# Antibody Fv designs against archaeal 50S ribosomal protein L24

Target, archaeal 50S ribosomal protein L24: MRRRKDGRGLPISPPSSSEEGWILKFGSPLSEDLRAKFKRRSVRPTVGDSVRIVRGEFRNIEGKVTKVLPKKGKVNVEGVTREKIKGGTAPAPIDASKVVVTAFNLEDKLRKRKLEGQ

Starting Fv, numbered sequentially along each chain: VH: EVQLVQSGAEVKKPGESLKISCKGSGYTFEKYIIGWVRQMPGKGLEWMGDIEPSDGDTTYSEKFKVQVTISADKSISTAYLQWSSLKASDTAMYYCARGDDGSYENPNYPLEYWGQGTLVTVSS VL: DIVMTQTPLSLSVTPGQPASISCRSSQSVQNSDGNTYLHWYLQKPGQSPQLLIYKVSKRASGVPDRFSGSGSGTDFTLKISRVEAEDVGVYYCSQTFRAPDTFGQGTKVEIK

Folding the sequences together gives this model.
């Protein structure tokens, strides 16, 4: 895990000791293009981010993040499911560190401002 | 230099347990996937599964999922392949090999550095 | 599972002559990033497998340029421009696009 330097010391998310703890552990690496454009190596994934899974049985599957599970450090990815014993399917959560973000969802203005360096 | 050194040949009886090892050196062990490949006598190569030693995350071929356990101890740079109850059909050569490094610039890099193999013979 | 099918399964070659091995995958092994996760190995007699070619056409470190790979879609080829005695062994194609990783059946190359 790479440390993020923030010369301003501003919080990344609302102040809270337990929330800040899991936020620091909940990150996904960025694609090479995003690292160059946004000058970051990782990001906290959000719903709507485009990702590529790089480990495990679902490797090379691409899709959008449909849910974040911050306490578990995982995300659900569009189309990534397992068959249930009784039939049907359920989401197969993927460790956030095992997905690479290839495009950001920038609908949240606060996130957009932070990622763009304003 | 990158090396994978496997434990020695084993002769076992059906029903016995076995744990074979694969020790890596010459690189940062925990950064790279370690895969296990079976080769039955006179047959081709079969991928059994792999492990990311940094967090123990494993992926199994469905064929082997209930037959073996893959594990690693990163503190001693060693990966393991384990059976709880061997069968005669487990007689084979077993290779460990190092795969991709999680850098994501070269994803799904194939198994490149291979151990010397461990011959397991299971007979009554 | 992605099935990898090699032809021929056995090949006997006069030294100095070319050899060609085909590999067909049961489905595409190309990702949307443009990479194709098709690889070739050589297992010499009594030895561990060694990587020859990765991502269709890229030679692994130390592999002579008489080895070349090509192909697209589901059809891939390994060529040896002039077979030497040290090239004998079994050649395997493999894919790492989707788990489980799979290998072709192997092609045994011998010298006449």
């Amino acid at each position: 895990m790479r440390r993020r330097k923030d010369g301003r010391g501003l919080p990344i998310s609302p102040p809270s000791s337990s929330e800040e703890g899991w936020i620091l552990k909940f990150g996904s690496p960025l694609s090479e293009d995003l690292r160059a454009k946004f000058k970051r190596r990782s990001v906290r994934p959000t719903v709507g981010d485009s990702v590529r899974i790089v480990r495990g049985e679902f490797r090379n599957i691409e899709g959008k993040v449909t849910k974040v599970l911050p306490k578990k450090g995982k995300v659900n990815v569009e189309g990534v499911t397992r068959e249930k014993i009784k039939g049907g399917t359920a989401p197969a959560p993927i460790d956030a560190s095992k997905v690479v973000v290839t495009a950001f969802n920038l609908e949240d203005k606060l996130r957009k401002r932070k990622l763009e360096g304003q | 230099e990158v090396q994978l050194v496997q434990s020695g040949a084993e002769v076992k009886k059906p029903g016995e347990s076995l744990k074979i090892s694969c020790k890596g050196s010459g690189y940062t062990f925990e950064k790279y996937i370690i895969g296990w490949v079976r080769q039955m006598p006179g047959k081709g190569l079969e991928w059994m599964g792999d492990i990311e030693p940094s967090d123990g995350d494993t992926t199994y071929s469905e064929k082997f999922k209930v037959q073996v356990t893959i594990s690693a101890d990163k503190s001693i740079s060693t990966a393991y392949l384990q059976w709880s109850s061997l069968k005669a059909s487990d007689t084979a050569m077993y290779y460990c090999a190092r795969g991709d490094d999680g850098s994501y610039e070269n994803p799904n890099y194939p198994l490149e550095y291979w151990g010397q193999g461990t011959l397991v013979t299971v007979s009554s | 599972d992605i099935v990898m099918t090699q032809t021929p399964l056995s090949l006997s070659v006069t030294p100095g002559q070319p050899a060609s091995i085909s590999c067909r995958s049961s489905q595409s092994v190309q990702n949307s990033d443009g990479n194709t996760y098709l690889h070739w190995y050589l297992q010499k007699p009594g030895q561990s497998p060694q990587l020859l070619i990765y991502k269709v056409s890229k030679r692994a470190s130390g592999v002579p340029d008489r080895f070349s790979g090509s192909g697209s879609g589901t059809d891939f080829t390994l060529k040896i421009s002039r077979v030497e005695a040290e090239d004998v062994g079994v050649y395997y194609c493999s894919q790492t696009f989707r788990a489980p990783d799979t290998f072709g059946q192997g092609t045994k190359v011998e010298i006449k």

All structures and binding outcomes here were predicted by computation, not measured.

1. The edit heavy-chain Thr59→Lys replaced a threonine that rested against target Gly56 and Glu57. The predicted interface was far less stable than that of the starting design, which remained the current lead. The mutant could not be placed reliably on the target. A long, positive side chain may be unwelcome beside a target loop that carries Arg55 and Arg59.

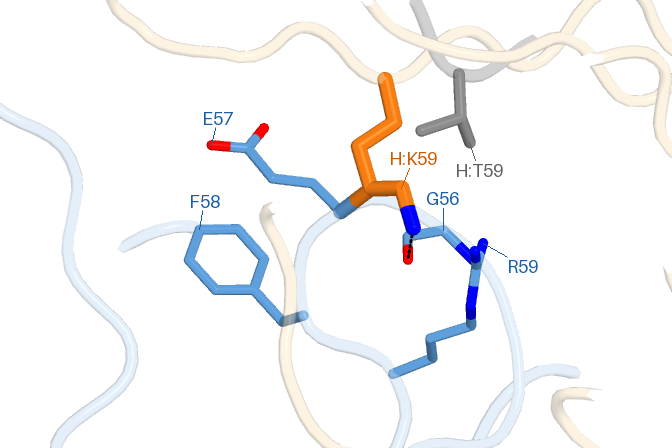
Heavy-chain Thr59→Lys near target Gly56, Glu57, Phe58 and Arg59, with the old side chain gray, the new one orange and target residues blue. Here and below, any dashes link polar atoms that lie close in one sampled model; the description keeps to bonds found in a majority of the models.

2. Light-chain Asn31→Asp put a charge on a residue that hydrogen-bonded to target Asn60. Following this edit, the modelled complex was less stable, and the mutant was dropped. The aspartate formed a salt bridge with target Arg52, while heavy-chain Glu52 lost its packing against target Arg55. Light-chain Asp33 already paired with that same Arg52, so a second carboxylate may have crowded like charges together.

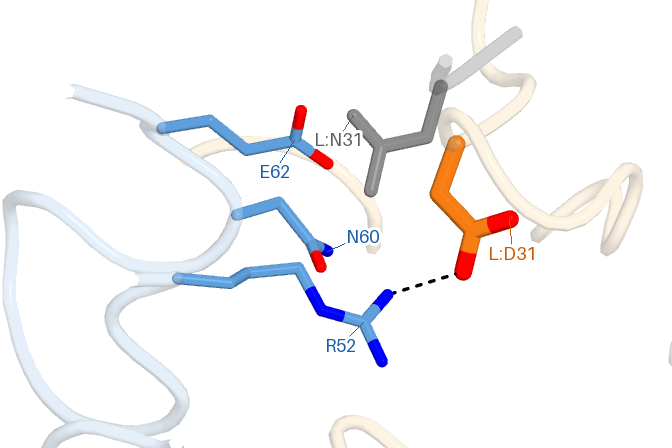
Light-chain Asn31→Asp with target Arg52, Asn60 and Glu62.

3. Heavy-chain Ile33→Thr and Asn108→Ser came together. The isoleucine, in CDR-H1, lay against target Arg55, and the asparagine, in CDR-H3, hydrogen-bonded to target Asn60. The pair strengthened predicted binding, and this mutant became the current lead. The threonine only grazed Arg55, while the serine kept the bond to Asn60. Heavy-chain Pro107 gained contact with target Val54, although heavy-chain Asp50 lost its salt bridge to target Arg59. Smaller side chains may have let the loops settle, but this mutant alone could not apportion the credit.

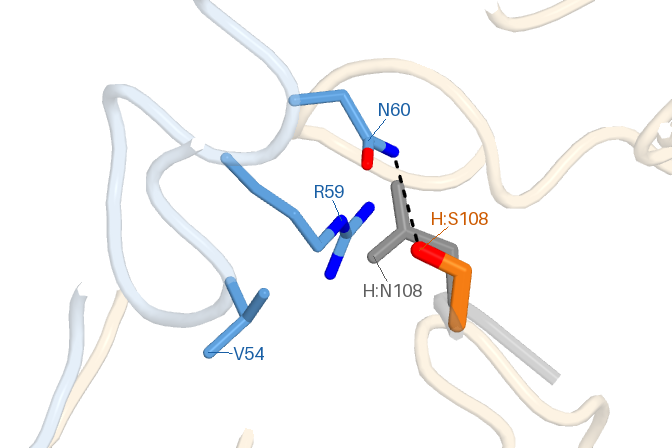
Heavy-chain Asn108→Ser with target Val54, Arg59 and Asn60.

4. Heavy-chain Pro107→Glu changed the CDR-H3 proline that sat against target Val54. Its effect was to reduce predicted binding sharply, so the proline stayed. No dependable model of the complex emerged. The edit probably both loosened the loop and pressed a charge against a nonpolar patch.

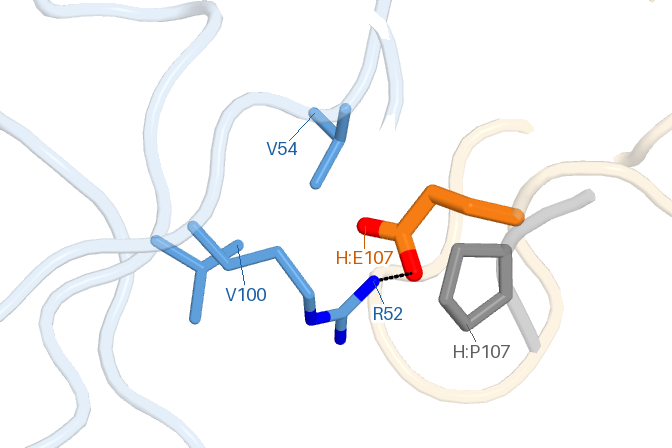
Heavy-chain Pro107→Glu with target Arg52, Val54 and Val100.

5. Heavy-chain Thr33→Ile restored the starting residue where threonine just brushed target Arg55. This mutant was predicted to bind about equally well, and the current lead kept threonine. Isoleucine regained its packing against the arginine with no evident benefit. Since either residue served, the gain in mutant 3 probably came from heavy-chain Asn108→Ser.

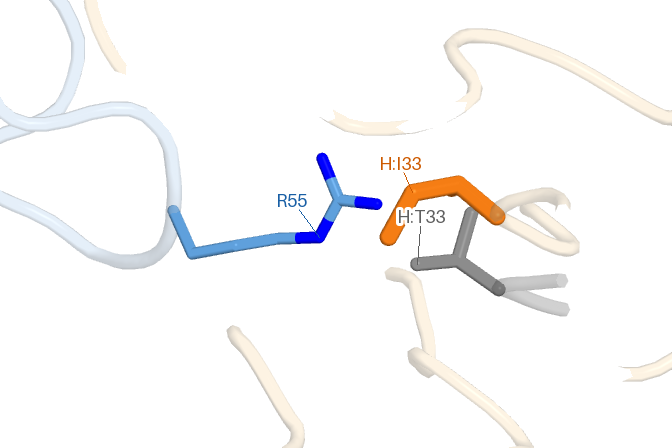
Heavy-chain Thr33→Ile beside target Arg55.

6. Heavy-chain Asp101→Glu lengthened a CDR-H3 residue whose backbone hydrogen-bonded to target Arg55. Following the edit, computed binding was essentially unaltered, and the current lead stood. The glutamate made no lasting contact with the target, but heavy-chain Tyr104 gained a hydrogen bond to target Lys98. With the charge conserved, one bond may simply have offset the other.

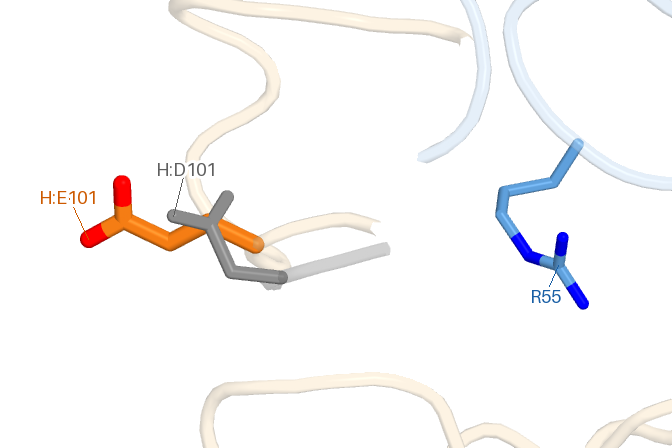
Heavy-chain Asp101→Glu beside target Arg55.

7. Heavy-chain Gly102→Glu added a side chain where CDR-H3 only skimmed target Arg55. The predicted interface was more stable, and this mutant became the current lead. The glutamate had no consistent partner on the target. Instead, Arg55 traded its salt bridge with heavy-chain Asp100 for bridges with heavy-chain Asp50 and Asp57, the latter giving up its bridge to target Lys98. The benefit was probably indirect, through this rearrangement or through extra negative charge near a basic surface.

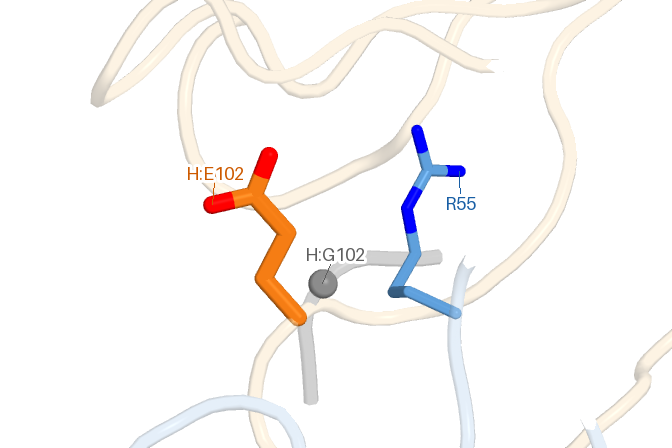
Heavy-chain Gly102→Glu beside target Arg55.

8. Heavy-chain Glu105→Val removed a carboxylate whose side chain lay along Arg35, in a target helix, and formed a salt bridge with it. The modelled complex was far less stable afterwards, and the edit was discarded. Valine touched target Glu32 instead, and the backbone of heavy-chain Ser103 lost its hydrogen bond to target Arg35. The charge pair probably anchored this side of CDR-H3.

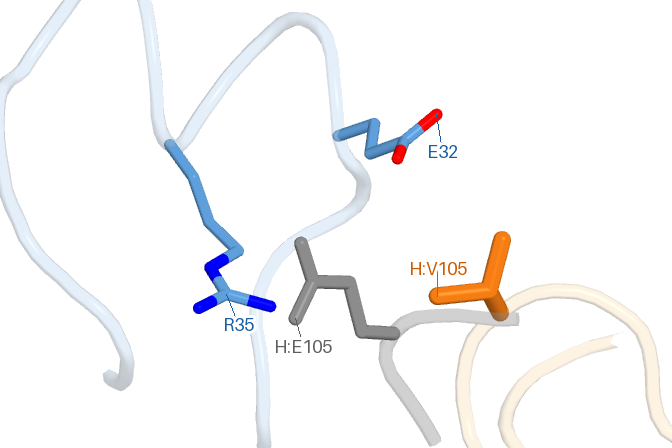
Heavy-chain Glu105→Val with target Glu32 and Arg35.

9. Light-chain Asp33→Glu extended the CDR-L1 residue that formed a salt bridge with target Arg52. The edit weakened predicted binding and was not kept. The bridge survived, but heavy-chain Pro107 came away from target Arg52 and Val54, and heavy-chain Ser103 lost its bond to target Arg35. The extra methylene apparently preserved the charge pair at the expense of the surrounding fit.

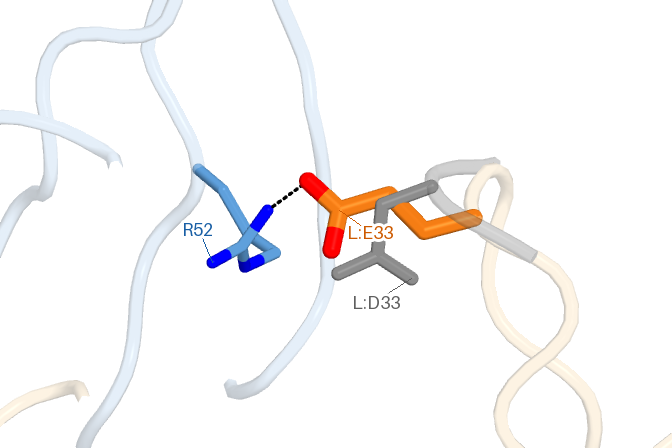
Light-chain Asp33→Glu beside target Arg52.

10. Heavy-chain Tyr104→Pro replaced the aromatic ring that lay against target Val54 and Arg55. This cut expected binding severely, and the current lead was retained. Proline made only glancing contact with target Arg35, the Fv shifted on the target, and packing around target Arg52 was lost. Removing the broad ring and constraining the CDR-H3 backbone could both have contributed.

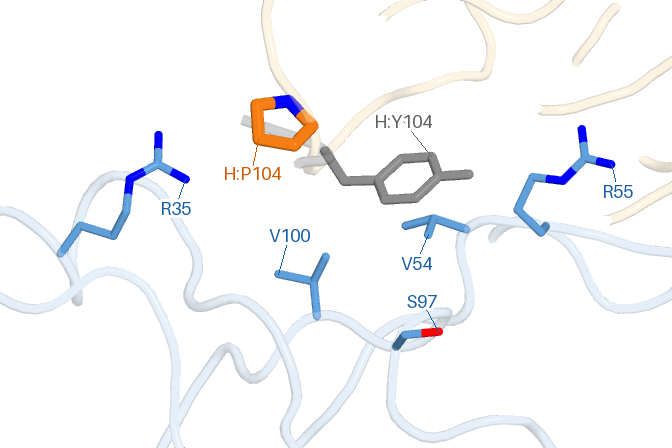
Heavy-chain Tyr104→Pro with target Arg35, Val54, Arg55, Ser97 and Val100.

11. Heavy-chain Gly99→Ile altered a residue at the base of CDR-H3 that had no regular contact with the target. The mutant was predicted to bind far worse and was set aside. Isoleucine did not engage the target either, yet the Fv moved, and heavy-chain Tyr104 left target Val54 and met target Pro29. Glycine probably allowed a loop shape that a bulky, branched residue could not.

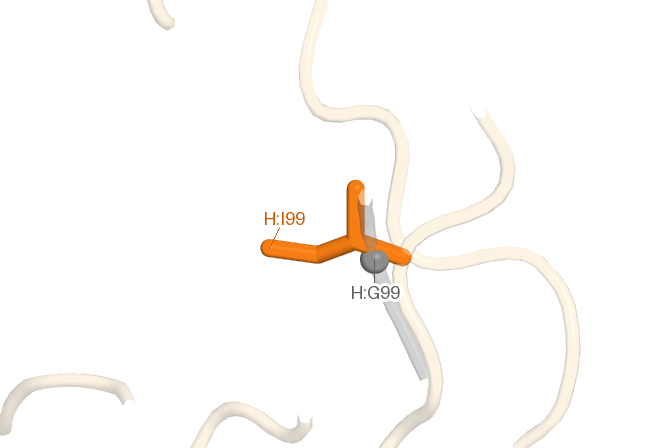
Heavy-chain Gly99→Ile, with the earlier binder overlaid on the new pose and no target residue near enough to draw.

12. Light-chain Asp33→Glu was combined with light-chain Ala99→Val. The aspartate paired with target Arg52, and the CDR-L3 alanine lightly touched target Gly56, Glu57 and Arg59. Following these edits, predicted binding was reduced, and neither was carried forward. Valine packed against Glu57 and Arg59, and glutamate kept the salt bridge, but heavy-chain Pro107 and light-chain Asn31 lost contact with Arg52. The resemblance to mutant 9 suggested that the longer acid was responsible.

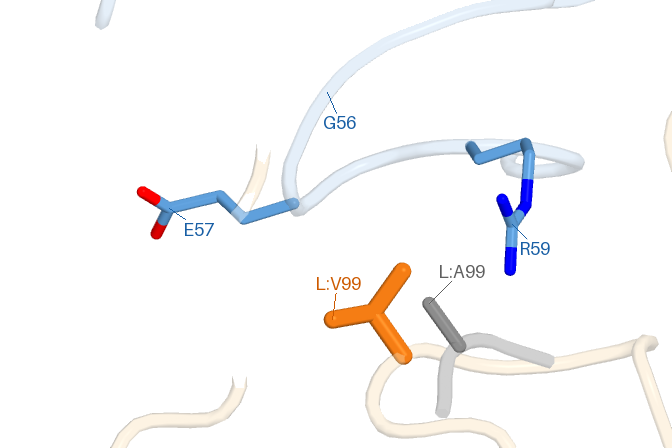
Light-chain Ala99→Val with target Gly56, Glu57 and Arg59.

13. Light-chain Tyr37→Trp and Thr96→Val changed a tyrosine that hydrogen-bonded to target Arg52 and a threonine whose backbone bonded to target Arg59. The computed interface was much less stable, leaving the current lead in place. Valine retained the backbone bond, whereas tryptophan made no persistent target contact, and light-chain Arg98 lost the bond from its own backbone to target Arg59. Loss of the tyrosine hydroxyl was a plausible cause, though neither edit was tried alone.

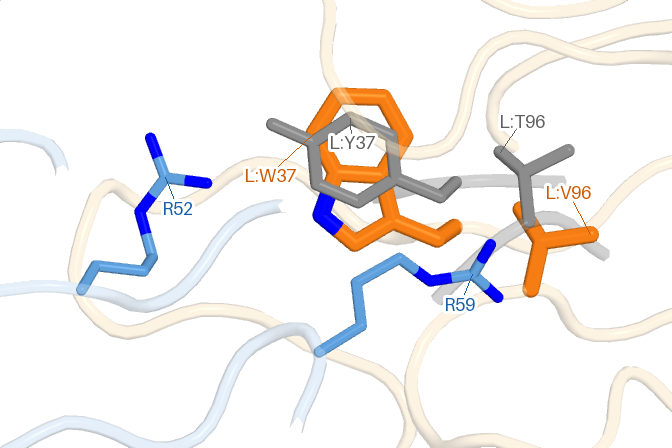
Light-chain Tyr37→Trp and Thr96→Val with target Arg52 and Arg59.

14. Heavy-chain Asp57→Phe was paired with light-chain Ala99→Tyr. The CDR-H2 aspartate held target Arg55 by a salt bridge and a backbone hydrogen bond, and leaned on target Lys98. The alanine just reached target Gly56, Glu57 and Arg59. With both edits, the predicted complex was far less stable, and the mutant was rejected. Its position on the target was too uncertain to assign contacts. The lost charge, the bulk of either ring, or both could have been to blame.

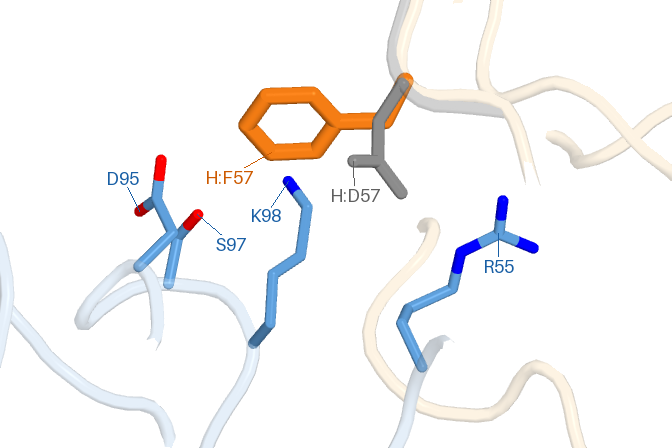
Heavy-chain Asp57→Phe, overlaid on the earlier design's pose, with target Arg55, Asp95, Ser97 and Lys98.

15. Light-chain Ala99→Val was made alone, at the alanine that skirted target Gly56, Glu57 and Arg59. It left predicted binding about as it was, and was not adopted. Valine again packed against Glu57 and Arg59, but nonpolar contact with these charged residues seemed to be worth little. This supported light-chain Asp33→Glu as the source of the loss in mutant 12.

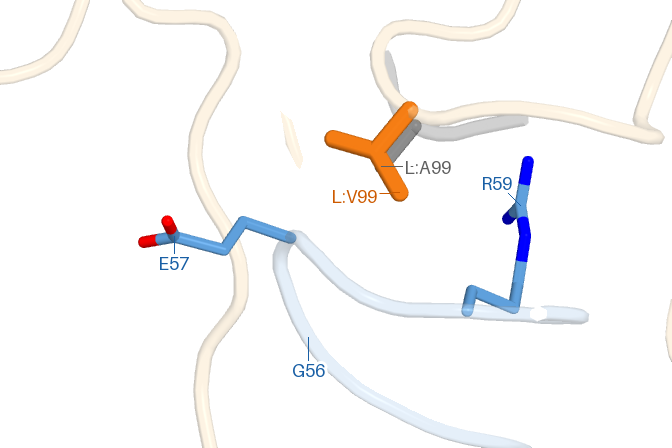
Light-chain Ala99→Val beside target Gly56, Glu57 and Arg59.

16. Light-chain Asp33→Glu and Lys58→Asn changed the salt-bridge partner of target Arg52 and a CDR-L2 lysine with no sustained target contact. Together they lowered predicted binding, and the current lead stood. The asparagine found no partner, and the glutamate kept the bridge, but Arg52 lost its contacts with heavy-chain Pro107 and light-chain Asn31 and Tyr37. As in mutants 9 and 12, the longer acid probably disturbed the fit around this arginine.

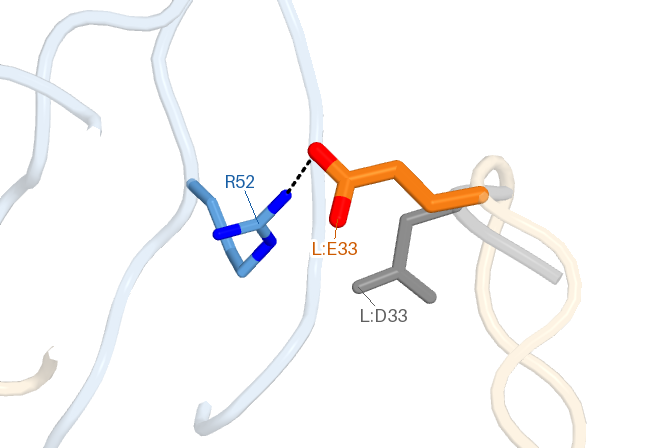
Light-chain Asp33→Glu beside target Arg52, with the earlier binder overlaid on the new pose.

17. Light-chain Asn31→Trp enlarged a CDR-L1 residue that rested against target Arg52. The mutant was expected to bind far worse, and asparagine was retained. Tryptophan touched target Arg52, Asn60 and Glu62 and hydrogen-bonded to the Asn60 backbone, so the contacts did not explain the loss. Taken with mutant 2, the result suggested a preference for a small, neutral side chain here.

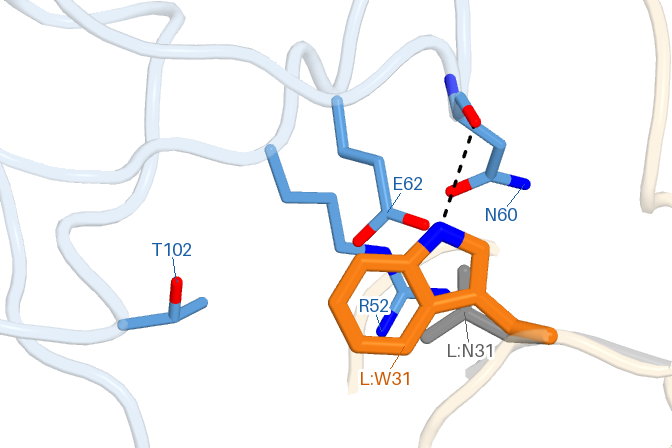
Light-chain Asn31→Trp with target Arg52, Asn60, Glu62 and Thr102.

The best design overall was mutant 7, carrying heavy-chain Ile33→Thr, Gly102→Glu and Asn108→Ser with an unchanged light chain. Its interface was modelled with confidence, and it was predicted to bind far better than the starting Fv.

Final sequence: VH: EVQLVQSGAEVKKPGESLKISCKGSGYTFEKYTIGWVRQMPGKGLEWMGDIEPSDGDTTYSEKFKVQVTISADKSISTAYLQWSSLKASDTAMYYCARGDDESYENPSYPLEYWGQGTLVTVSS VL: DIVMTQTPLSLSVTPGQPASISCRSSQSVQNSDGNTYLHWYLQKPGQSPQLLIYKVSKRASGVPDRFSGSGSGTDFTLKISRVEAEDVGVYYCSQTFRAPDTFGQGTKVEIK

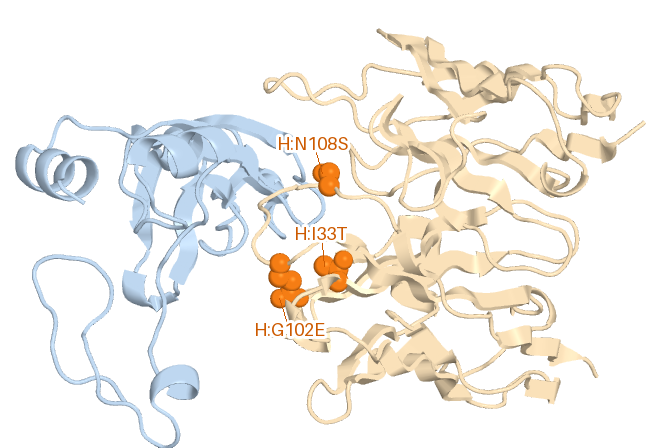
The whole final complex, with the target pale blue, the binder pale orange and side chains that differ from the start as orange spheres.

The predictions favored an acidic binder matched to the target's basic side chains. Heavy-chain Asp50, Glu52, Asp55 and Asp57 gathered around target Arg55 and Lys98, and heavy-chain Glu105 held target Arg35. Light-chain Asp101 paired with target Arg59, while target Arg52 was best served by the short light-chain Asp33, flanked by light-chain Asn31 and Tyr37.

In heavy-chain CDR-H3, the models favored the rings of Tyr104 and Pro107 against target Val54, glycine at position 99, an acid at 102, and a small hydrogen-bonding serine at 108 facing target Asn60. Heavy-chain positions 33 and 101 and light-chain position 99 tolerated modest swaps.

The predictions argued against lysine at heavy-chain position 59, removing salt-bridging acids, replacing the residues that appeared to shape CDR-H3, and adding length, charge or bulk around target Arg52. Extra contacts alone were a poor guide to predicted binding.